# Side-chain replacements in a minibinder against a putative pre-16S rRNA nuclease

The target was a bacterial putative pre-16S rRNA nuclease.

Target sequence: MRRGVRLGVDVGRARIGVARCDPDGLLATPLETVPRDADGDAHLRLLVELAAELDAIEFVVGHPLNLQGLATPSTDDAVGVAEALAAAGGPPVRLVDERLTTVSAAKQFRATGRKASRNRHVIDQAAAVVLLQDALDRERSSGTAPGTPLSATPPSD

Starting binder sequence: SRRERAIRRIIRTAQEFVEQNRRAAEEVVAASGSEEVRRIVENFLRVLSAKYGAGAERLLALL

Predicted starting complex, target first:
Amino acid sequence: MRRGVRLGVDVGRARIGVARCDPDGLLATPLETVPRDADGDAHLRLLVELAAELDAIEFVVGHPLNLQGLATPSTDDAVGVAEALAAAGGPPVRLVDERLTTVSAAKQFRATGRKASRNRHVIDQAAAVVLLQDALDRERSSGTAPGTPLSATPPSD
Amino acid sequence: SRRERAIRRIIRTAQEFVEQNRRAAEEVVAASGSEEVRRIVENFLRVLSAKYGAGAERLLALL
């Protein structure tokens, strides 16, 4: 099991849910809800700044696919954010499949509760927490980080 | 110790997140009254329980 803080990222159209873990990779907790910047890249700069503040070793970005494993417009949006993060000078980025039942349950809750709850930010962060926790659990059990690393610039030493 | 305080803060954050989700789940169920919505919420809380152990079990007791 690698040591270091990871950031879990659930890309939404208007808002990005962000989670973090402890340096031992045991427990995912909510960190922030980041608004999307429709006209620029403020959300990317904030994400990189959060990673730097926490000395994070990796972004874990959810990869939304339909049940057949095919890309949708939401897929293209999330991959675009992930690619921009990989180019933004922060830690490496991994795409992690959201089709797992644990992440799917959190996404269904988010969809159902979006208009009915005053705690919208909590609901938005739940998918990020669950996807990060699942990634940590899988790495712990298999010894290998799940998902697909993006084509990244080699890390600066 | 400094490390012990940091660990307790993370556990407290997780506990607070579970409680906030319990309250959000209550709001969603109350607003809907739908059996389908209740099933979605119960499934989510069960998943959260599996990730957070004993703390999330208290969320399930509300349903």

All structures and binding effects described here were inferred by computation, and none was measured.

## I10T

The first mutant carried I10T in binder helix 1, where isoleucine had rested against target D22. The replacement was predicted to be beneficial, and the mutant became the reference for the next comparison. Threonine only grazed target L27 and T29, so the gain may have come from withdrawing a hydrophobic group from beside a charged aspartate.

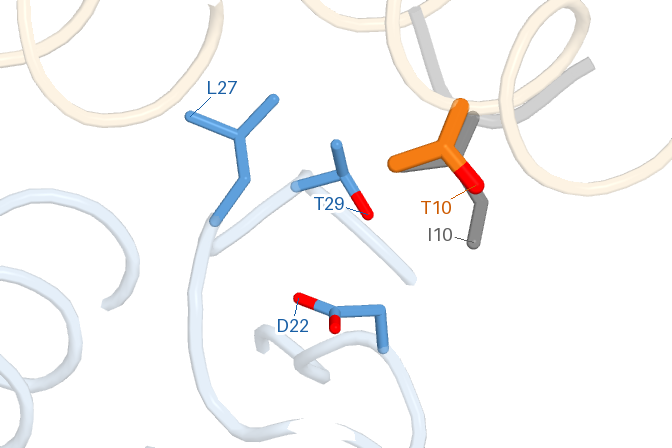
I10T near target D22, L27 and T29, with the old side chain gray, the new one orange and target residues blue. Only one of the repeated predictions is pictured each time, with dashes for its possible hydrogen bonds; the discussion ignores those that don't recur across predictions.

## R3L

Binder R3, which formed a salt bridge with target D24 but also lay near the target's own R3, was changed to leucine. The predicted effect was negative, and arginine stayed. Leucine found no lasting contact, suggesting that the salt bridge had outweighed the repulsion between the arginines.

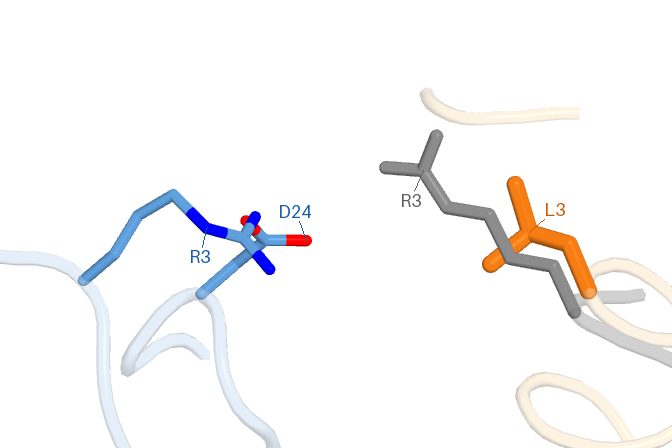
Binder R3L beside target R3 and D24.

## V28Y and V47S

This mutant replaced two binder valines: V28 in helix 1, which touched target T112 and G113, and V47 in helix 2, which touched target T102. The modelled interaction got weaker, and both valines were retained. S47 still met T102, but Y28 kept only G113, and binder E27 lost its hydrogen bonds to target S117 and the R118 backbone. The bulky tyrosine may have disturbed that region, although neither replacement was tested alone.

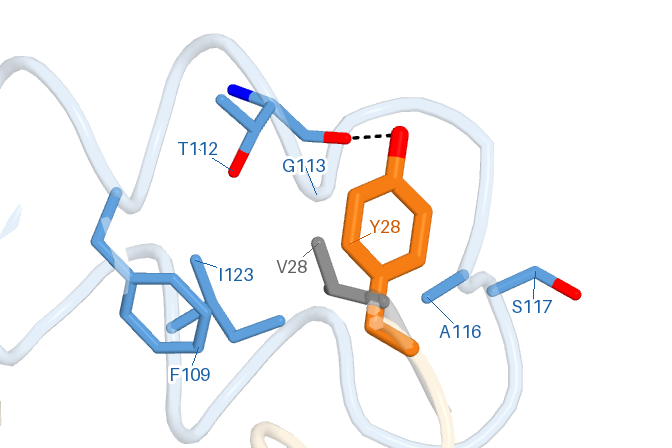
V28Y among target F109, T112, G113 and S117.

## A31F

Binder A31, in glancing contact with target A116, became phenylalanine. The replacement was predicted to be neutral and was not kept. The ring found no steady partner, so its extra surface probably went unused, and a new salt bridge from binder E27 to target R118 brought no evident advantage.

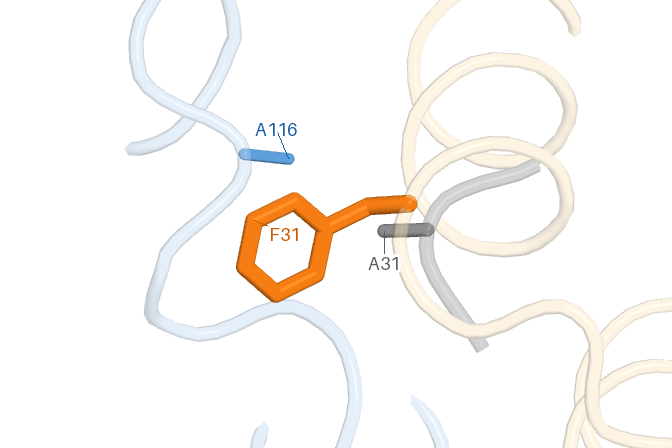
A31F shown with target A116.

## N21Q and A24E

In helix 1, N21 had lain against target V122 and A24 against target I123. Changing them to glutamine and glutamate left predicted binding about the same, and the reference stood. Q21 hydrogen-bonded to the V122 backbone and E24 to target S117 and N119, while binder E27 lost its bond to S117 and binder F17 lost contact with target Q125. Gains and losses may have cancelled.

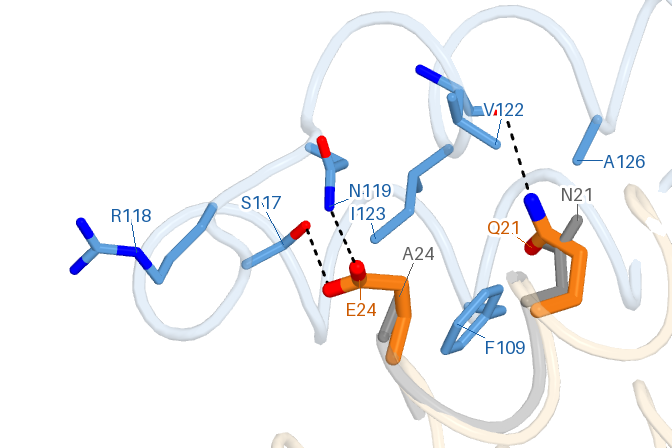
N21Q and A24E with target S117, N119, V122 and I123.

## Q20L

Leucine replaced binder Q20, a neighbor of target V122. The predicted effect was neutral, so glutamine remained. Leucine touched the same valine, which suggested that this contact gained little from a more hydrophobic side chain.

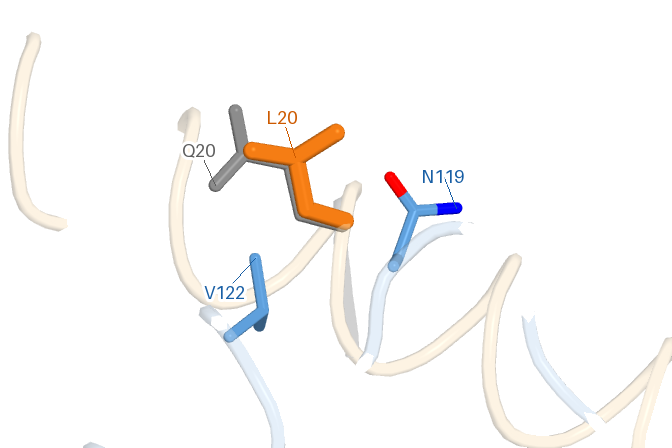
Q20L beside target N119 and V122.

## F17L

F17L altered a helix 1 residue that spanned target P30, V122, Q125, A126 and V129. It was predicted to destabilize the complex and was dropped. Leucine reached only P30 and V129, and binder Y52 also lost its contact with target L27 and its hydrogen bond to the A28 backbone. This broad, mostly nonpolar patch seemed to need the reach of an aromatic ring.

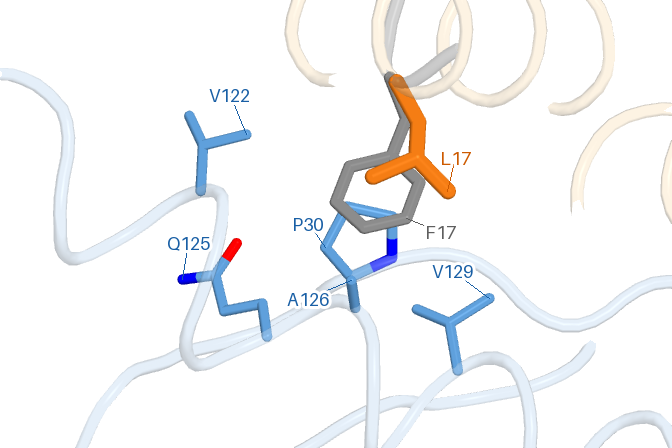
F17L with target P30, V122, Q125, A126 and V129.

## V41A

In helix 2, V41, which leaned on target F109, was trimmed to alanine. The modelled interaction got stronger, making this mutant the reference. Alanine still touched F109, and binder V28 and I40 now reached it too, although V28 lost target T112. The smaller side chain probably let its neighbors close around the target's ring.

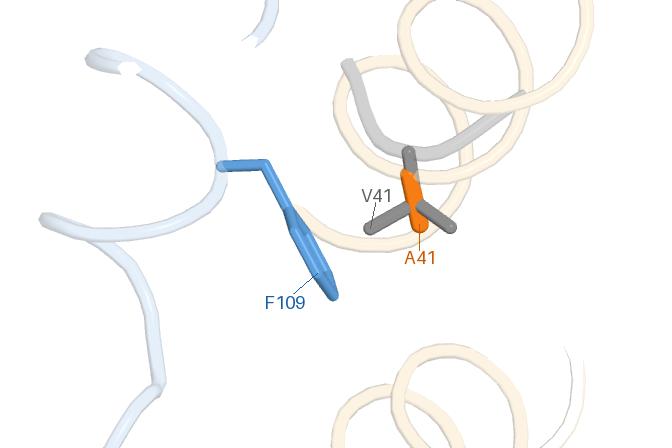
V41A beside target F109.

## L59I

Near the end of helix 2, L59 contacted target D22, L26 and L27 before it was changed to isoleucine. The predicted effect was strongly negative, and leucine was retained. Isoleucine held only L26, and binder R58 lost its packing against target L26 and R140. Isoleucine matches leucine in size but branches closer to the backbone, so shape was the likely problem against this target loop.

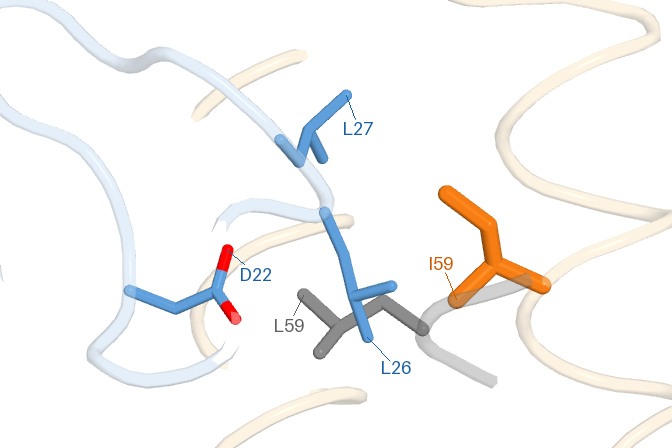
L59I with target D22, L26 and L27.

## T10I and F17Y

This mutant restored isoleucine at binder T10, which had brushed target L27 and T29, and put tyrosine at F17, on the patch formed by target P30 and the helix around A126. The pair was predicted to be highly deleterious and was discarded. I10 pressed on target D22 and L27, while Y17 hydrogen-bonded to the backbone of target V122 and A126 but no longer packed against Q125 or A126. A penalty for isoleucine would have agreed with the first mutant, but this pair alone could not separate the two effects.

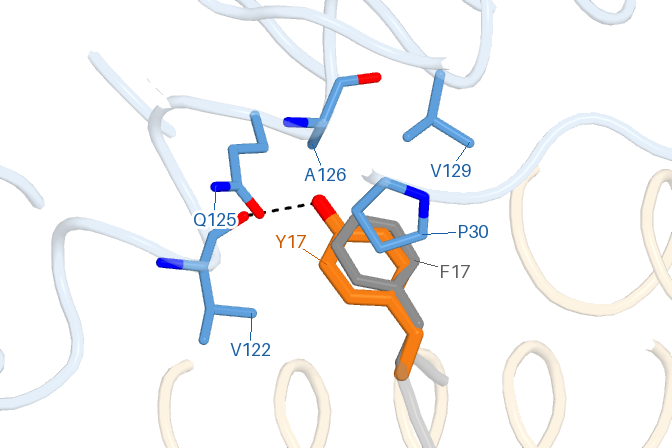
F17Y with target P30, V122, Q125, A126 and V129.

## K51H

Histidine replaced K51 in helix 2, which touched target T102 and Q133 and formed salt bridges with target D134 and D137. By the model, the mutant was about as likely to bind as the reference, which was kept. Histidine retained only T102. The salt bridges may have added little, as often happens when water competes for charged groups.

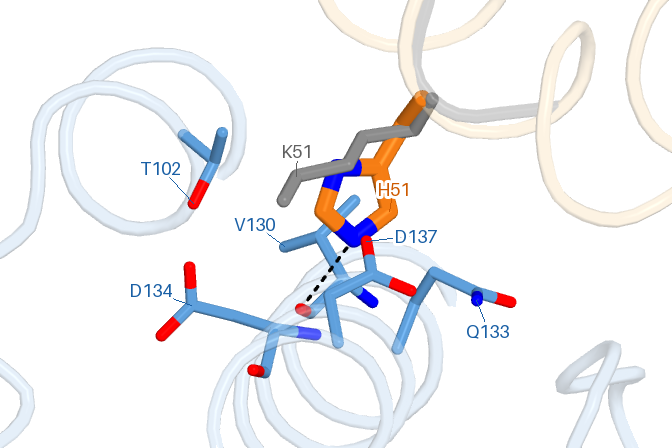
K51H near target T102, Q133, D134 and D137.

## F17W

Binder F17, still covering target P30, V122, Q125, A126 and V129, was enlarged to tryptophan. This was predicted to be neutral, and phenylalanine stayed. Tryptophan covered the same residues, consistent with a preference for aromatic rings. Any benefit of its size may have been offset elsewhere, since binder F44 lost target A105, and binder Y52 lost target L27 and its hydrogen bond to A28.

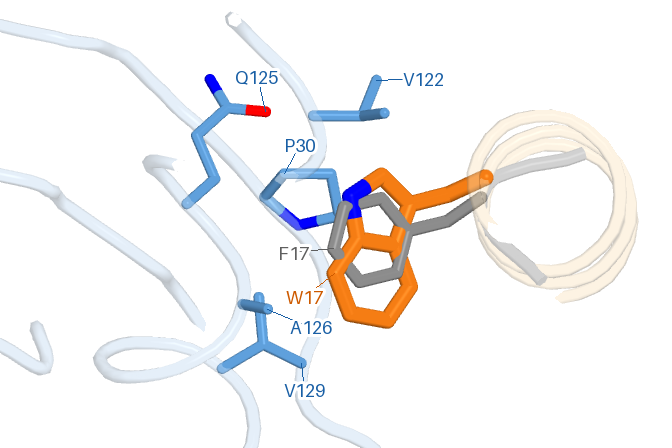
F17W among target P30, V122, Q125, A126 and V129.

## F44L

F44L removed a ring in helix 2 that lay across target A105, A106, F109 and A126. The mutant was less likely to bind, by the model, and was set aside. Leucine kept only A106 and F109, though binder V47 gained target V130. The small target alanines probably left a hollow that phenylalanine filled more fully.

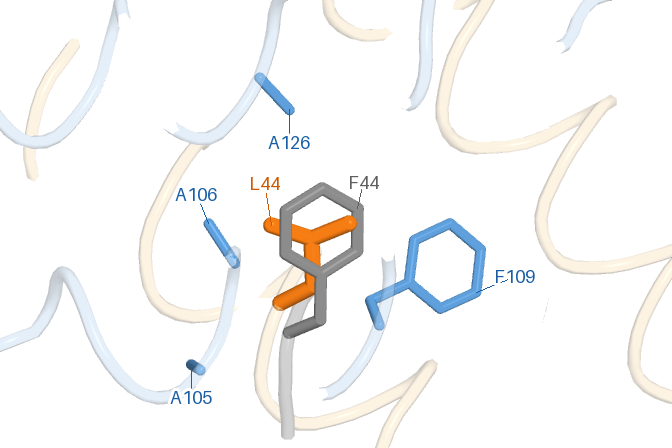
F44L with target A105, A106, F109 and A126.

## A25G

Binder A25, resting on target F109 from helix 1, was reduced to glycine. Modelled binding hardly changed, and alanine was retained. Glycine made only marginal contact with F109, while binder V28 regained target T112, perhaps compensating for the missing methyl group.

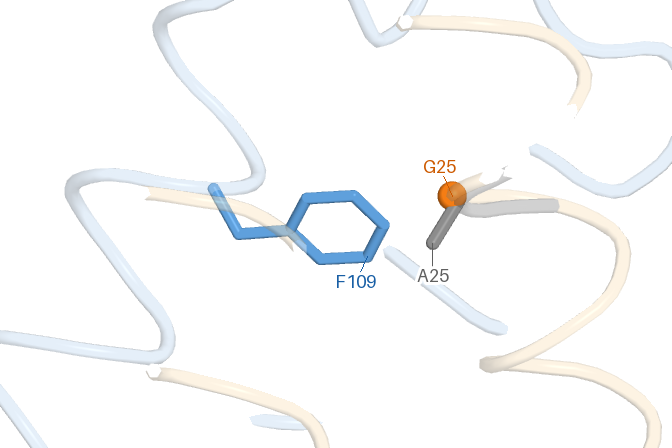
A25G beside target F109.

## I11V and Y52L

Valine replaced binder I11, which skimmed target L27, and leucine replaced binder Y52, which touched target L27, A28 and V129 and hydrogen-bonded to the A28 backbone. Together they were predicted to stabilize the complex greatly, and the mutant became the reference. V11 still only skimmed L27. L52 gave up A28, kept L27 and V129 and added target Q133, while binder A24 gained target N119. Leucine may have fitted well enough to outweigh the lost hydrogen bond, but its share could not be separated from that of I11V.

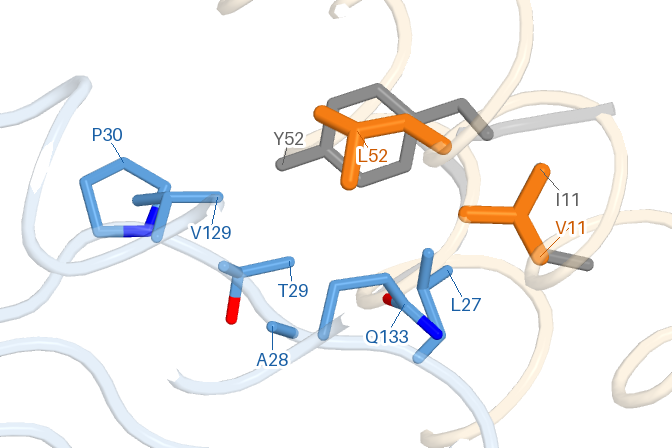
I11V and Y52L with target L27, A28, V129 and Q133.

## F17Y

Tyrosine was now introduced alone at binder F17, whose contacts remained target P30, V122, Q125, A126 and V129. The predicted effect was neutral, leaving the reference unchanged. Y17 lost Q125 and hydrogen-bonded to the backbone of V122 and A126, perhaps just repaying the cost of burying its hydroxyl. This pointed toward T10I as the liability in the earlier pair, although the surrounding binder sequence had since changed.

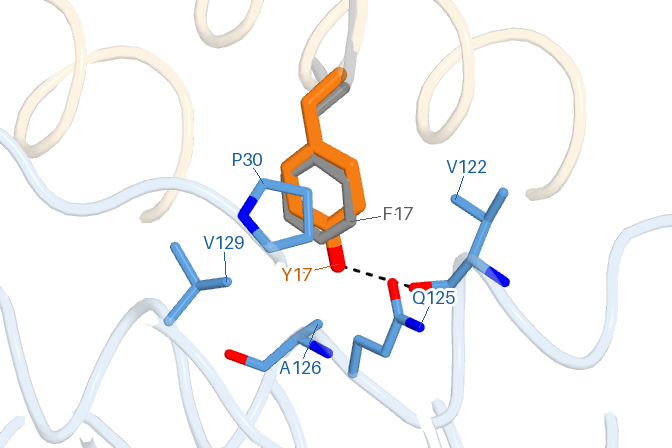
F17Y among target P30, V122, Q125, A126 and V129.

## The final design and the target's preferences

The best design carried I10T, I11V, V41A and Y52L, and its modelled interaction was far stronger than that of the start, with a confidently predicted interface.

Final binder sequence: SRRERAIRRTVRTAQEFVEQNRRAAEEVVAASGSEEVRRIAENFLRVLSAKLGAGAERLLALL

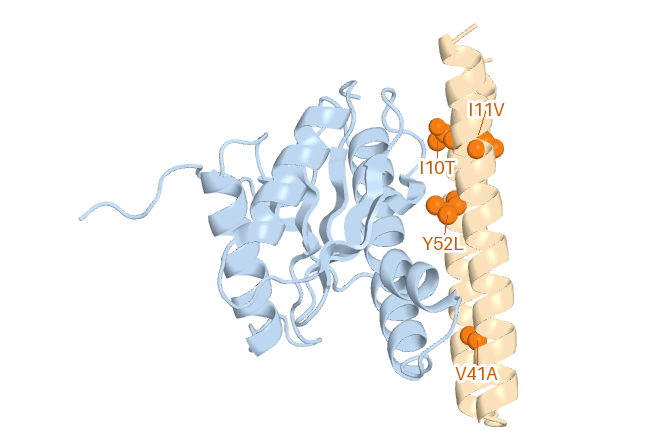
The final complex, with the target pale blue, the binder pale orange and side chains that differ from the start as orange spheres.

The predictions favored a binder built on well-fitted nonpolar contacts. These came from an aromatic ring at binder position 17 against target P30 and the helix from V122 to V129, phenylalanine at 44 across target A105, A106, F109 and A126, and leucine at 59 against the target loop bearing D22, L26 and L27. Smaller residues were preferred elsewhere: alanine at 41 beside target F109, threonine at 10, and leucine at 52 together with valine at 11. Arginine was favored at binder position 3, opposite target D24, whereas the salt bridges of binder K51 appeared dispensable.

The predictions argued against leucine at 3, 17 or 44, isoleucine at 10 or 59, and the combination of V28Y and V47S. New hydrogen bonds from positions 17, 21 and 24, or more hydrophobic side chains at 20 and 31, brought no predicted gain.